# Designing a minibinder against RsmD

The surface this binder covers on RsmD, a 16S rRNA guanine methyltransferase, is a short strand, a loop and the flanking helices, where arginines and lysines surround aromatic and leucine side chains. All structures and binding effects described here are computational predictions, not measurements.

Target sequence: MRVIAGEHRGRRLTAVPGKGTRPTTDKIKESIFNMIGPYFSGGWVLDLYAGTGGLGIEALSRGMDKAVFVEKDLKAFSVVKQNVAACRLEDRAELYRNDAGRALKLLAKRGVVFDLVFLDPPYAHQRIAEEMMEMQALRLLAEDAWIVAEHDSGFRLPERVGACEQDRVSTYGETTITIYRFDQVGEPGEAEDGSPGEEGDEVL

Starting binder, 80 residues: GWTVERYTSSADVIERLEELGDEDAADFAEMLREGREEGLSAHEVVEQNEPAFLQGSVRVRASEEDPTEVILRIDDELLQ

Here is the predicted structure of the unmutated complex.
């Protein structure tokens, strides 16, 4: 596994030892960045379930200014730290060994907004939409932000989650990538007073 | 200015943070308490979440020289 393009192209990234993390393959990573990039003019990226940090590091290599990496597992957190250091990205990275939910609240207190978010939570069927709603409620998303959700192909995500609309869905065997755009222009300052249907637009 | 206090005991720094009556200090105490339940020292919790601890009128830093020590900085205005 390696950095595919940009400033750090070709650098090898250490994998998380053992079981329990599923790194995004180089092929899937390349496809994601072709859909949302391929290069960026700056901004902040959130890698909320960092694993090896491969997605956040790739985003930095391709022109993002800063990346926040969140990883609850101690072994994976150490790997993210090692990979960031190997790429000499310490000055452009913030690392949190923490639960994703707590990290979102901590980041909201700092007033950080993200132009690109990667999500791969456990229990993805329920958690992805919930976390997207929470990020909107906490005002963590920049105008026109990309949200990239990685999840099992056995289910589909809602076409719309608050002000986020699906832009693309791509399936790679048992892994599906669902990409959303956040469209703040159409979002009122108040809660939407609609009937969102069976999935329910639950508060986060 | 700043008042600087040094702690090697997680229990002592947690108690101090709770005494300050500051919202961020209370949040820091909670994070340190949860980390202690996981078997982590205050130093480890702070080091692993450093950006969260370096803002506002109460700040906590993990010592680079002593892996058991945290350094608490309190804005003098908070202490009056």

The binder meets this surface with helix 2, the end of helix 3 and the following loop. Each candidate is compared with the working design, the best so far. Swaps are always in the binder, and target residues are labelled as such.

Candidate 1. Asp27 to Glu and Glu38 to Ala change two helix 2 residues that form salt bridges with target Lys109 and Arg97, respectively. Against the working design, the variant ranks far lower for predicted binding and is dropped. No reliable pose emerges. Alanine cannot pair with arginine and glutamate lengthens the reach toward lysine, so either swap could be responsible.

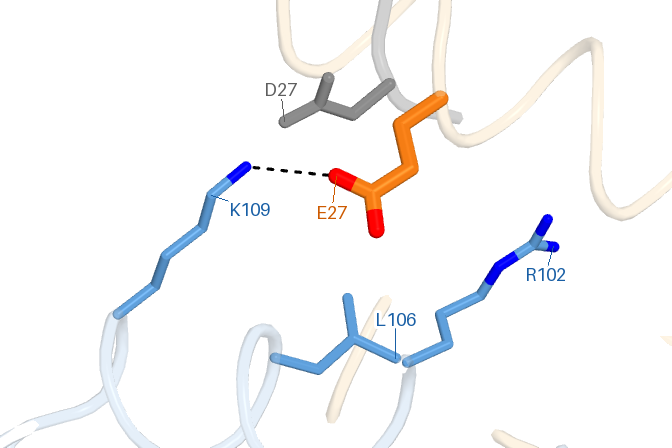
Asp27 to Glu near target Arg102, Leu106 and Lys109, with the old side chain gray, the new one orange and target residues blue. Only one of the repeated predictions is pictured each time, with dashes for its possible hydrogen bonds; some don't hold up in repeat predictions, and the text doesn't count them.

Candidate 2. Asp27 to Ala replaces the partner of target Lys109, and Leu40 to Ala shortens a loop residue that grazes target Arg97. The predicted verdict is a loss, and neither is kept. The binder's placement is uncertain, though removing a charge pair is a plausible cost.

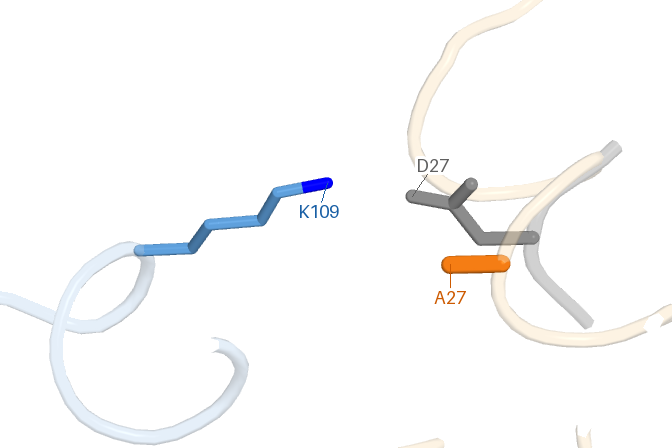
Asp27 to Ala beside target Lys109.

Candidate 3. Glu38 to Arg changes the partner of target Arg97, while Ala52 to Val enlarges a loop residue resting on target Tyr96 and Leu106. The computed call is strongly unfavorable, so the working design stands. The model finds no convincing pose. Two arginines may repel, and valine may crowd a close fit.

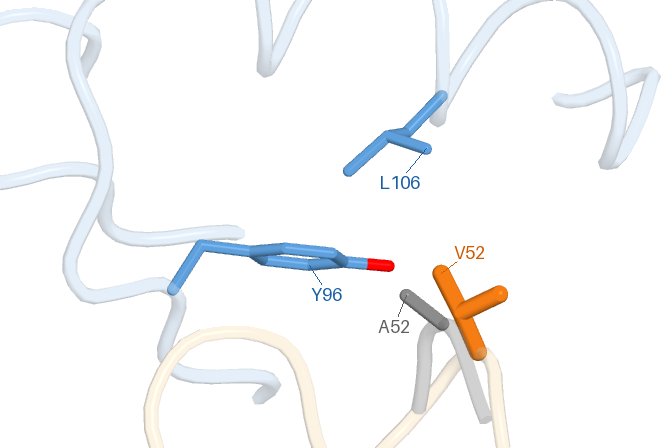
Ala52 to Val beside target Tyr96 and Leu106.

Candidate 4. Pro51 to Val alters a loop residue lying against target Glu94 and Tyr96. The variant ranks below the working design for predicted binding, and proline stays. With no dependable pose, the reason is a guess: proline's ring may both fit the tyrosine and hold the loop in shape.

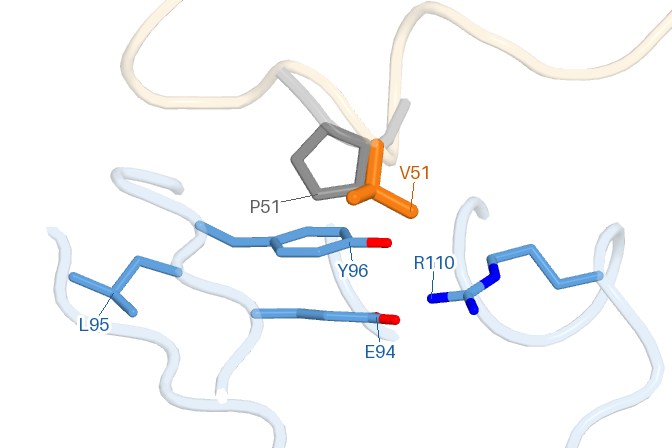
Pro51 to Val near target Glu94, Leu95, Tyr96 and Arg110.

Candidate 5. Glu38 to Arg is paired with Leu40 to Ile, at a salt bridge and a glancing contact with target Arg97. The modelled verdict is a large loss, and both are discarded. The pose is again unresolved. Charge reversal is the suspect shared with candidate 3, although neither tests it alone.

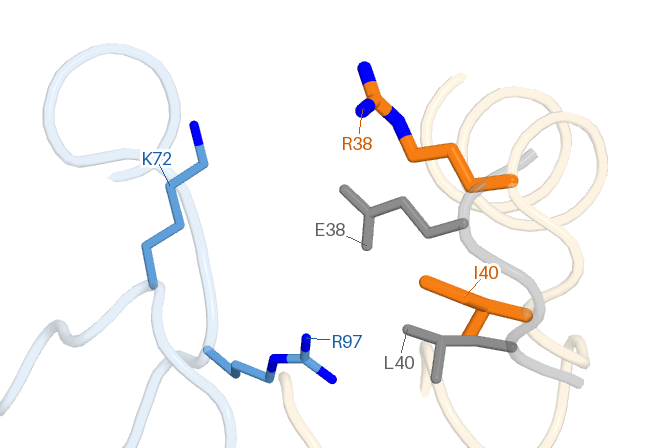
Glu38 to Arg and Leu40 to Ile near target Lys72 and Arg97.

Candidate 6. Gln55 to His changes a loop residue that lies against target Arg110. The predicted effect on binding is about neutral, and glutamine stays. Histidine makes the same contact, suggesting that the amide is not essential.

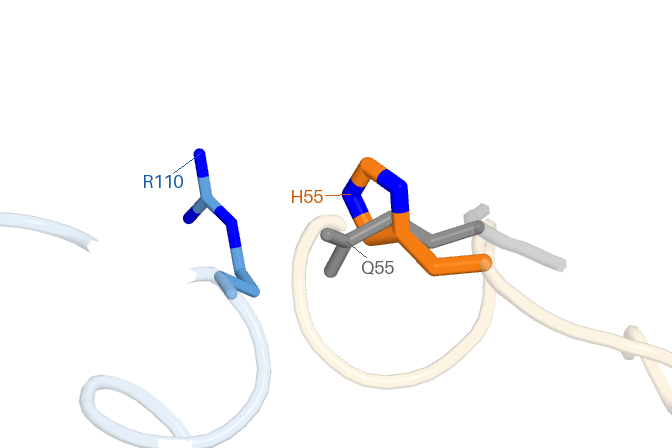
Gln55 to His beside target Arg110.

Candidate 7. Gln48 to Asn shortens a helix 3 residue that touches target Phe77 and Arg97 and hydrogen-bonds to the latter, both backbone to backbone and through a second bond. The variant ranks higher for predicted binding and becomes the working design. Asparagine keeps the packing and backbone bond but loses the second bond. The contacts do not explain the gain, though a shorter side chain may settle more easily.

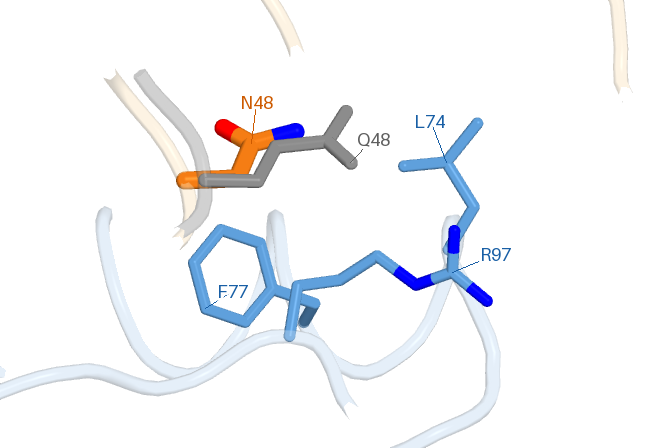
Gln48 to Asn near target Leu74, Phe77 and Arg97.

Candidate 8. His43 to Arg changes a helix 3 residue with no lasting target contact, and Gln55 to Val changes the neighbor of target Arg110. The predicted verdict is a gain, and both carry forward. Arg43 also makes no stable contact, while Val55 sits against target Arg110. Valine may suit the hydrocarbon stem of that arginine, but the credit cannot be assigned to either swap.

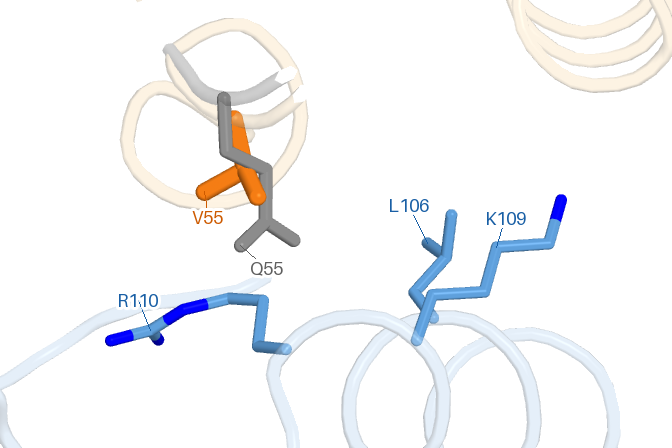
Gln55 to Val near target Leu106, Lys109 and Arg110.

Candidate 9. Asp27 to Asn neutralizes the partner of target Lys109, and Asn48 to Gln restores the original residue against target Phe77 and Arg97. The computed call is strongly unfavorable, and neither is kept. No trustworthy pose results. Undoing candidate 7 probably costs something, and losing the salt bridge may add to it.

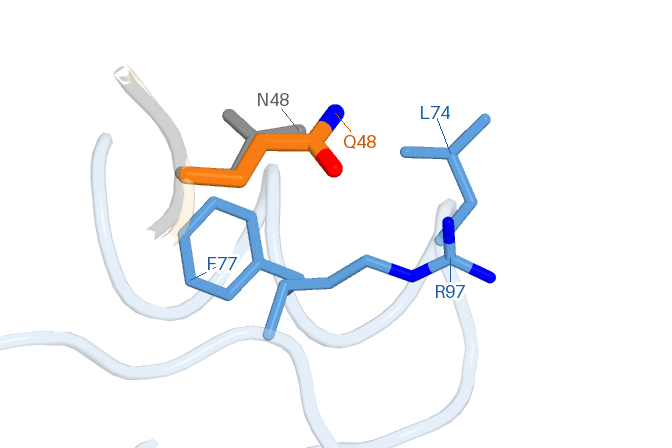
Asn48 to Gln near target Leu74, Phe77 and Arg97.

Candidate 10. Glu50 to Gly and Glu77 to Arg replace two binder loop residues without persistent target contacts. The variant ranks above the working design for predicted binding and takes its place. Gly50 forms a backbone-to-backbone hydrogen bond with target Leu95, and Pro51 now also reaches target Arg110, while Asn49 loses its bond to the backbone of target Arg97. Glycine's flexibility may let the loop align with the target strand. Arg77 makes no regular contact, but an indirect contribution remains possible.

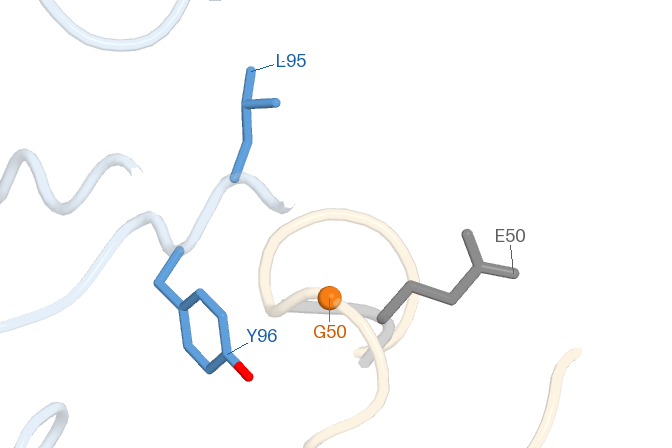
Glu50 to Gly beside target Leu95 and Tyr96.

Candidate 11. Glu38 to Phe replaces the partner of target Arg97, and Pro51 to Asp replaces the ring resting on target Glu94, Tyr96 and Arg110. The modelled verdict is a large loss, so both are dropped. The pose is too uncertain to read. Phenylalanine cannot form the salt bridge, and aspartate may be repelled by target Glu94.

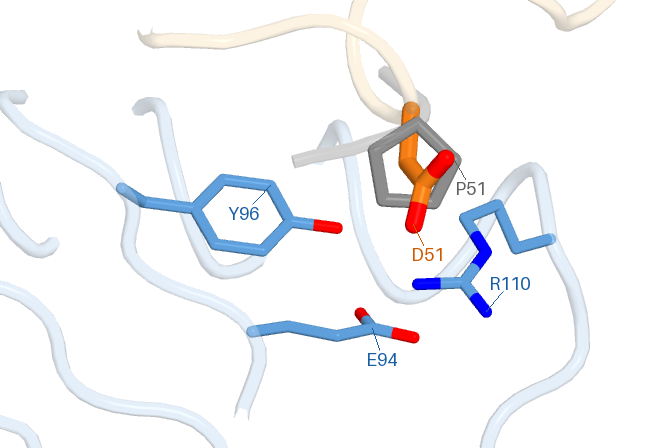
Pro51 to Asp, with the variant laid onto the earlier design's pose, near target Glu94, Tyr96 and Arg110.

Candidate 12. Glu34 to Leu changes a helix 2 residue that forms a salt bridge with target Arg102. The predicted effect is unfavorable, and glutamate stays. Leucine only brushes the arginine, and the binder's Glu30, which also pairs with it in the working design, loses its bridge. Glu34 may hold the arginine where both acids can reach it.

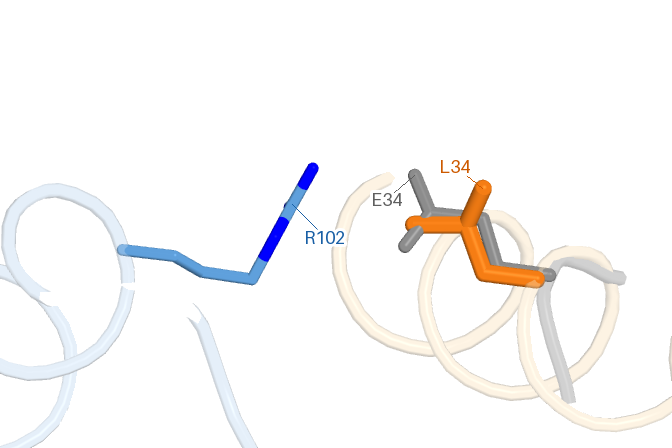
Glu34 to Leu beside target Arg102.

Candidate 13. Asn49 to Met replaces a loop residue hydrogen-bonded to target Asn98, and Ala52 to Tyr enlarges the one against target Leu106. The variant ranks far below the working design for predicted binding and is set aside. It has no well-defined pose. Methionine cannot reproduce the amide's hydrogen bonding, and tyrosine may be too bulky.

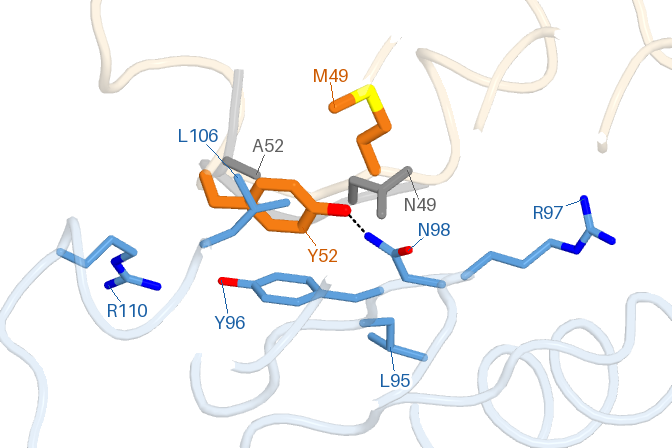
Ala52 to Tyr and Asn49 to Met near target Leu95, Tyr96, Arg97, Asn98, Leu106 and Arg110.

Candidate 14. Glu34 to Thr changes a partner of target Arg102, and Asn48 to Thr changes the residue touching target Phe77 and bonded to the backbone of target Arg97. The predicted verdict is a large loss, and neither is kept. Thr48 retains both contacts, but Thr34 holds none, and Val55 leaves target Arg110. The missing salt bridge likely matters, as in candidate 12, though Thr48 may share the cost.

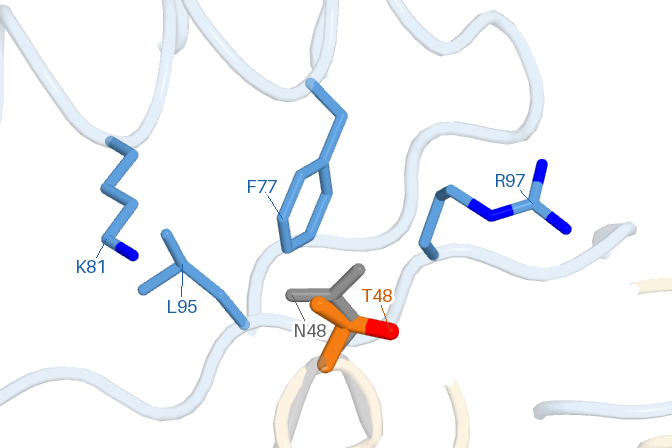
Asn48 to Thr near target Phe77, Lys81, Leu95 and Arg97.

Candidate 15. Leu40 to Phe enlarges the loop residue that skims target Arg97. The computed call is strongly unfavorable, and leucine stays. Phenylalanine lies against target Leu74 and Arg97, and Ala52 picks up contact with target Tyr96. These added contacts do not explain the loss; the ring may strain the binder's loop.

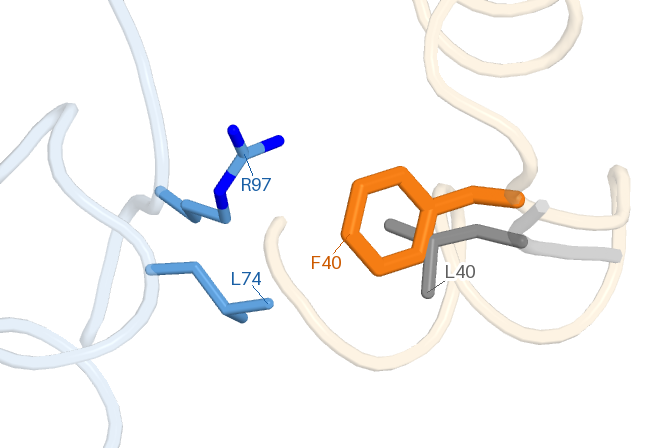
Leu40 to Phe beside target Leu74 and Arg97.

Candidate 16. Glu30 to Lys and Glu34 to Met replace both helix 2 acids paired with target Arg102. The variant ranks far lower for predicted binding, and the working design stands. Lys30 makes no lasting contact, while Met34 rests against the arginine. Packing apparently cannot make up for the lost charge pairs, and lysine may add repulsion.

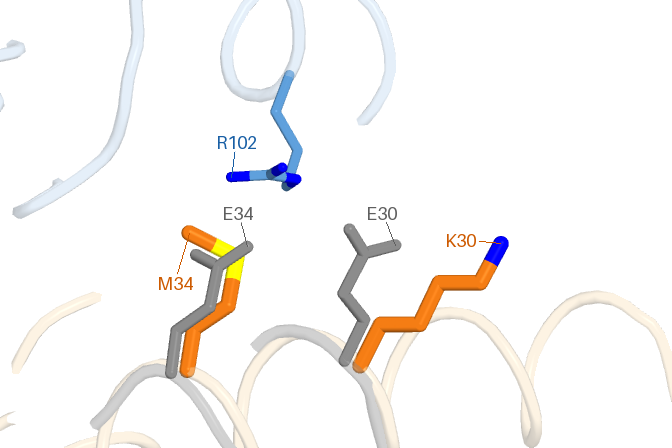
Glu34 to Met and Glu30 to Lys beside target Arg102.

The best design overall is candidate 10, carrying His43 to Arg, Gln48 to Asn, Glu50 to Gly, Gln55 to Val and Glu77 to Arg. Its predicted binding ranks far above the starting binder's, and its interface is modelled with confidence.

Final binder: GWTVERYTSSADVIERLEELGDEDAADFAEMLREGREEGLSAREVVENNGPAFLVGSVRVRASEEDPTEVILRIDDRLLQ

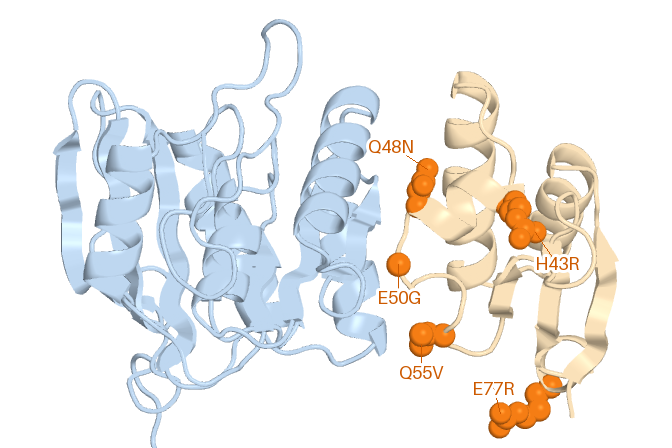
The final complex, with the target pale blue, the binder pale orange and side chains that differ from the start shown as orange spheres.

The predictions favor an acidic helix 2 facing the target's basic residues: Asp24 and Asp27 for target Lys109, Glu30 and Glu34 for target Arg102, and Glu38 for target Arg97. Among these acids, only Glu34 is tested alone. Met31, never swapped, supplies nonpolar packing against target Arg102 and Leu106.

Along the target strand, the predictions favor compact residues and backbone hydrogen bonds. Asn48 touches target Phe77 and bonds to the backbone of target Arg97, Asn49 bonds to target Asn98, and Gly50 to the backbone of target Leu95. Pro51 covers target Glu94, Tyr96 and Arg110, and the small Ala52 meets target Leu106. Position 55, against target Arg110, appears more tolerant, with valine in the best design. The models argue against removing or reversing the helix 2 charges, replacing Pro51, putting phenylalanine at position 40 and, on evidence from paired swaps only, enlarging Ala52.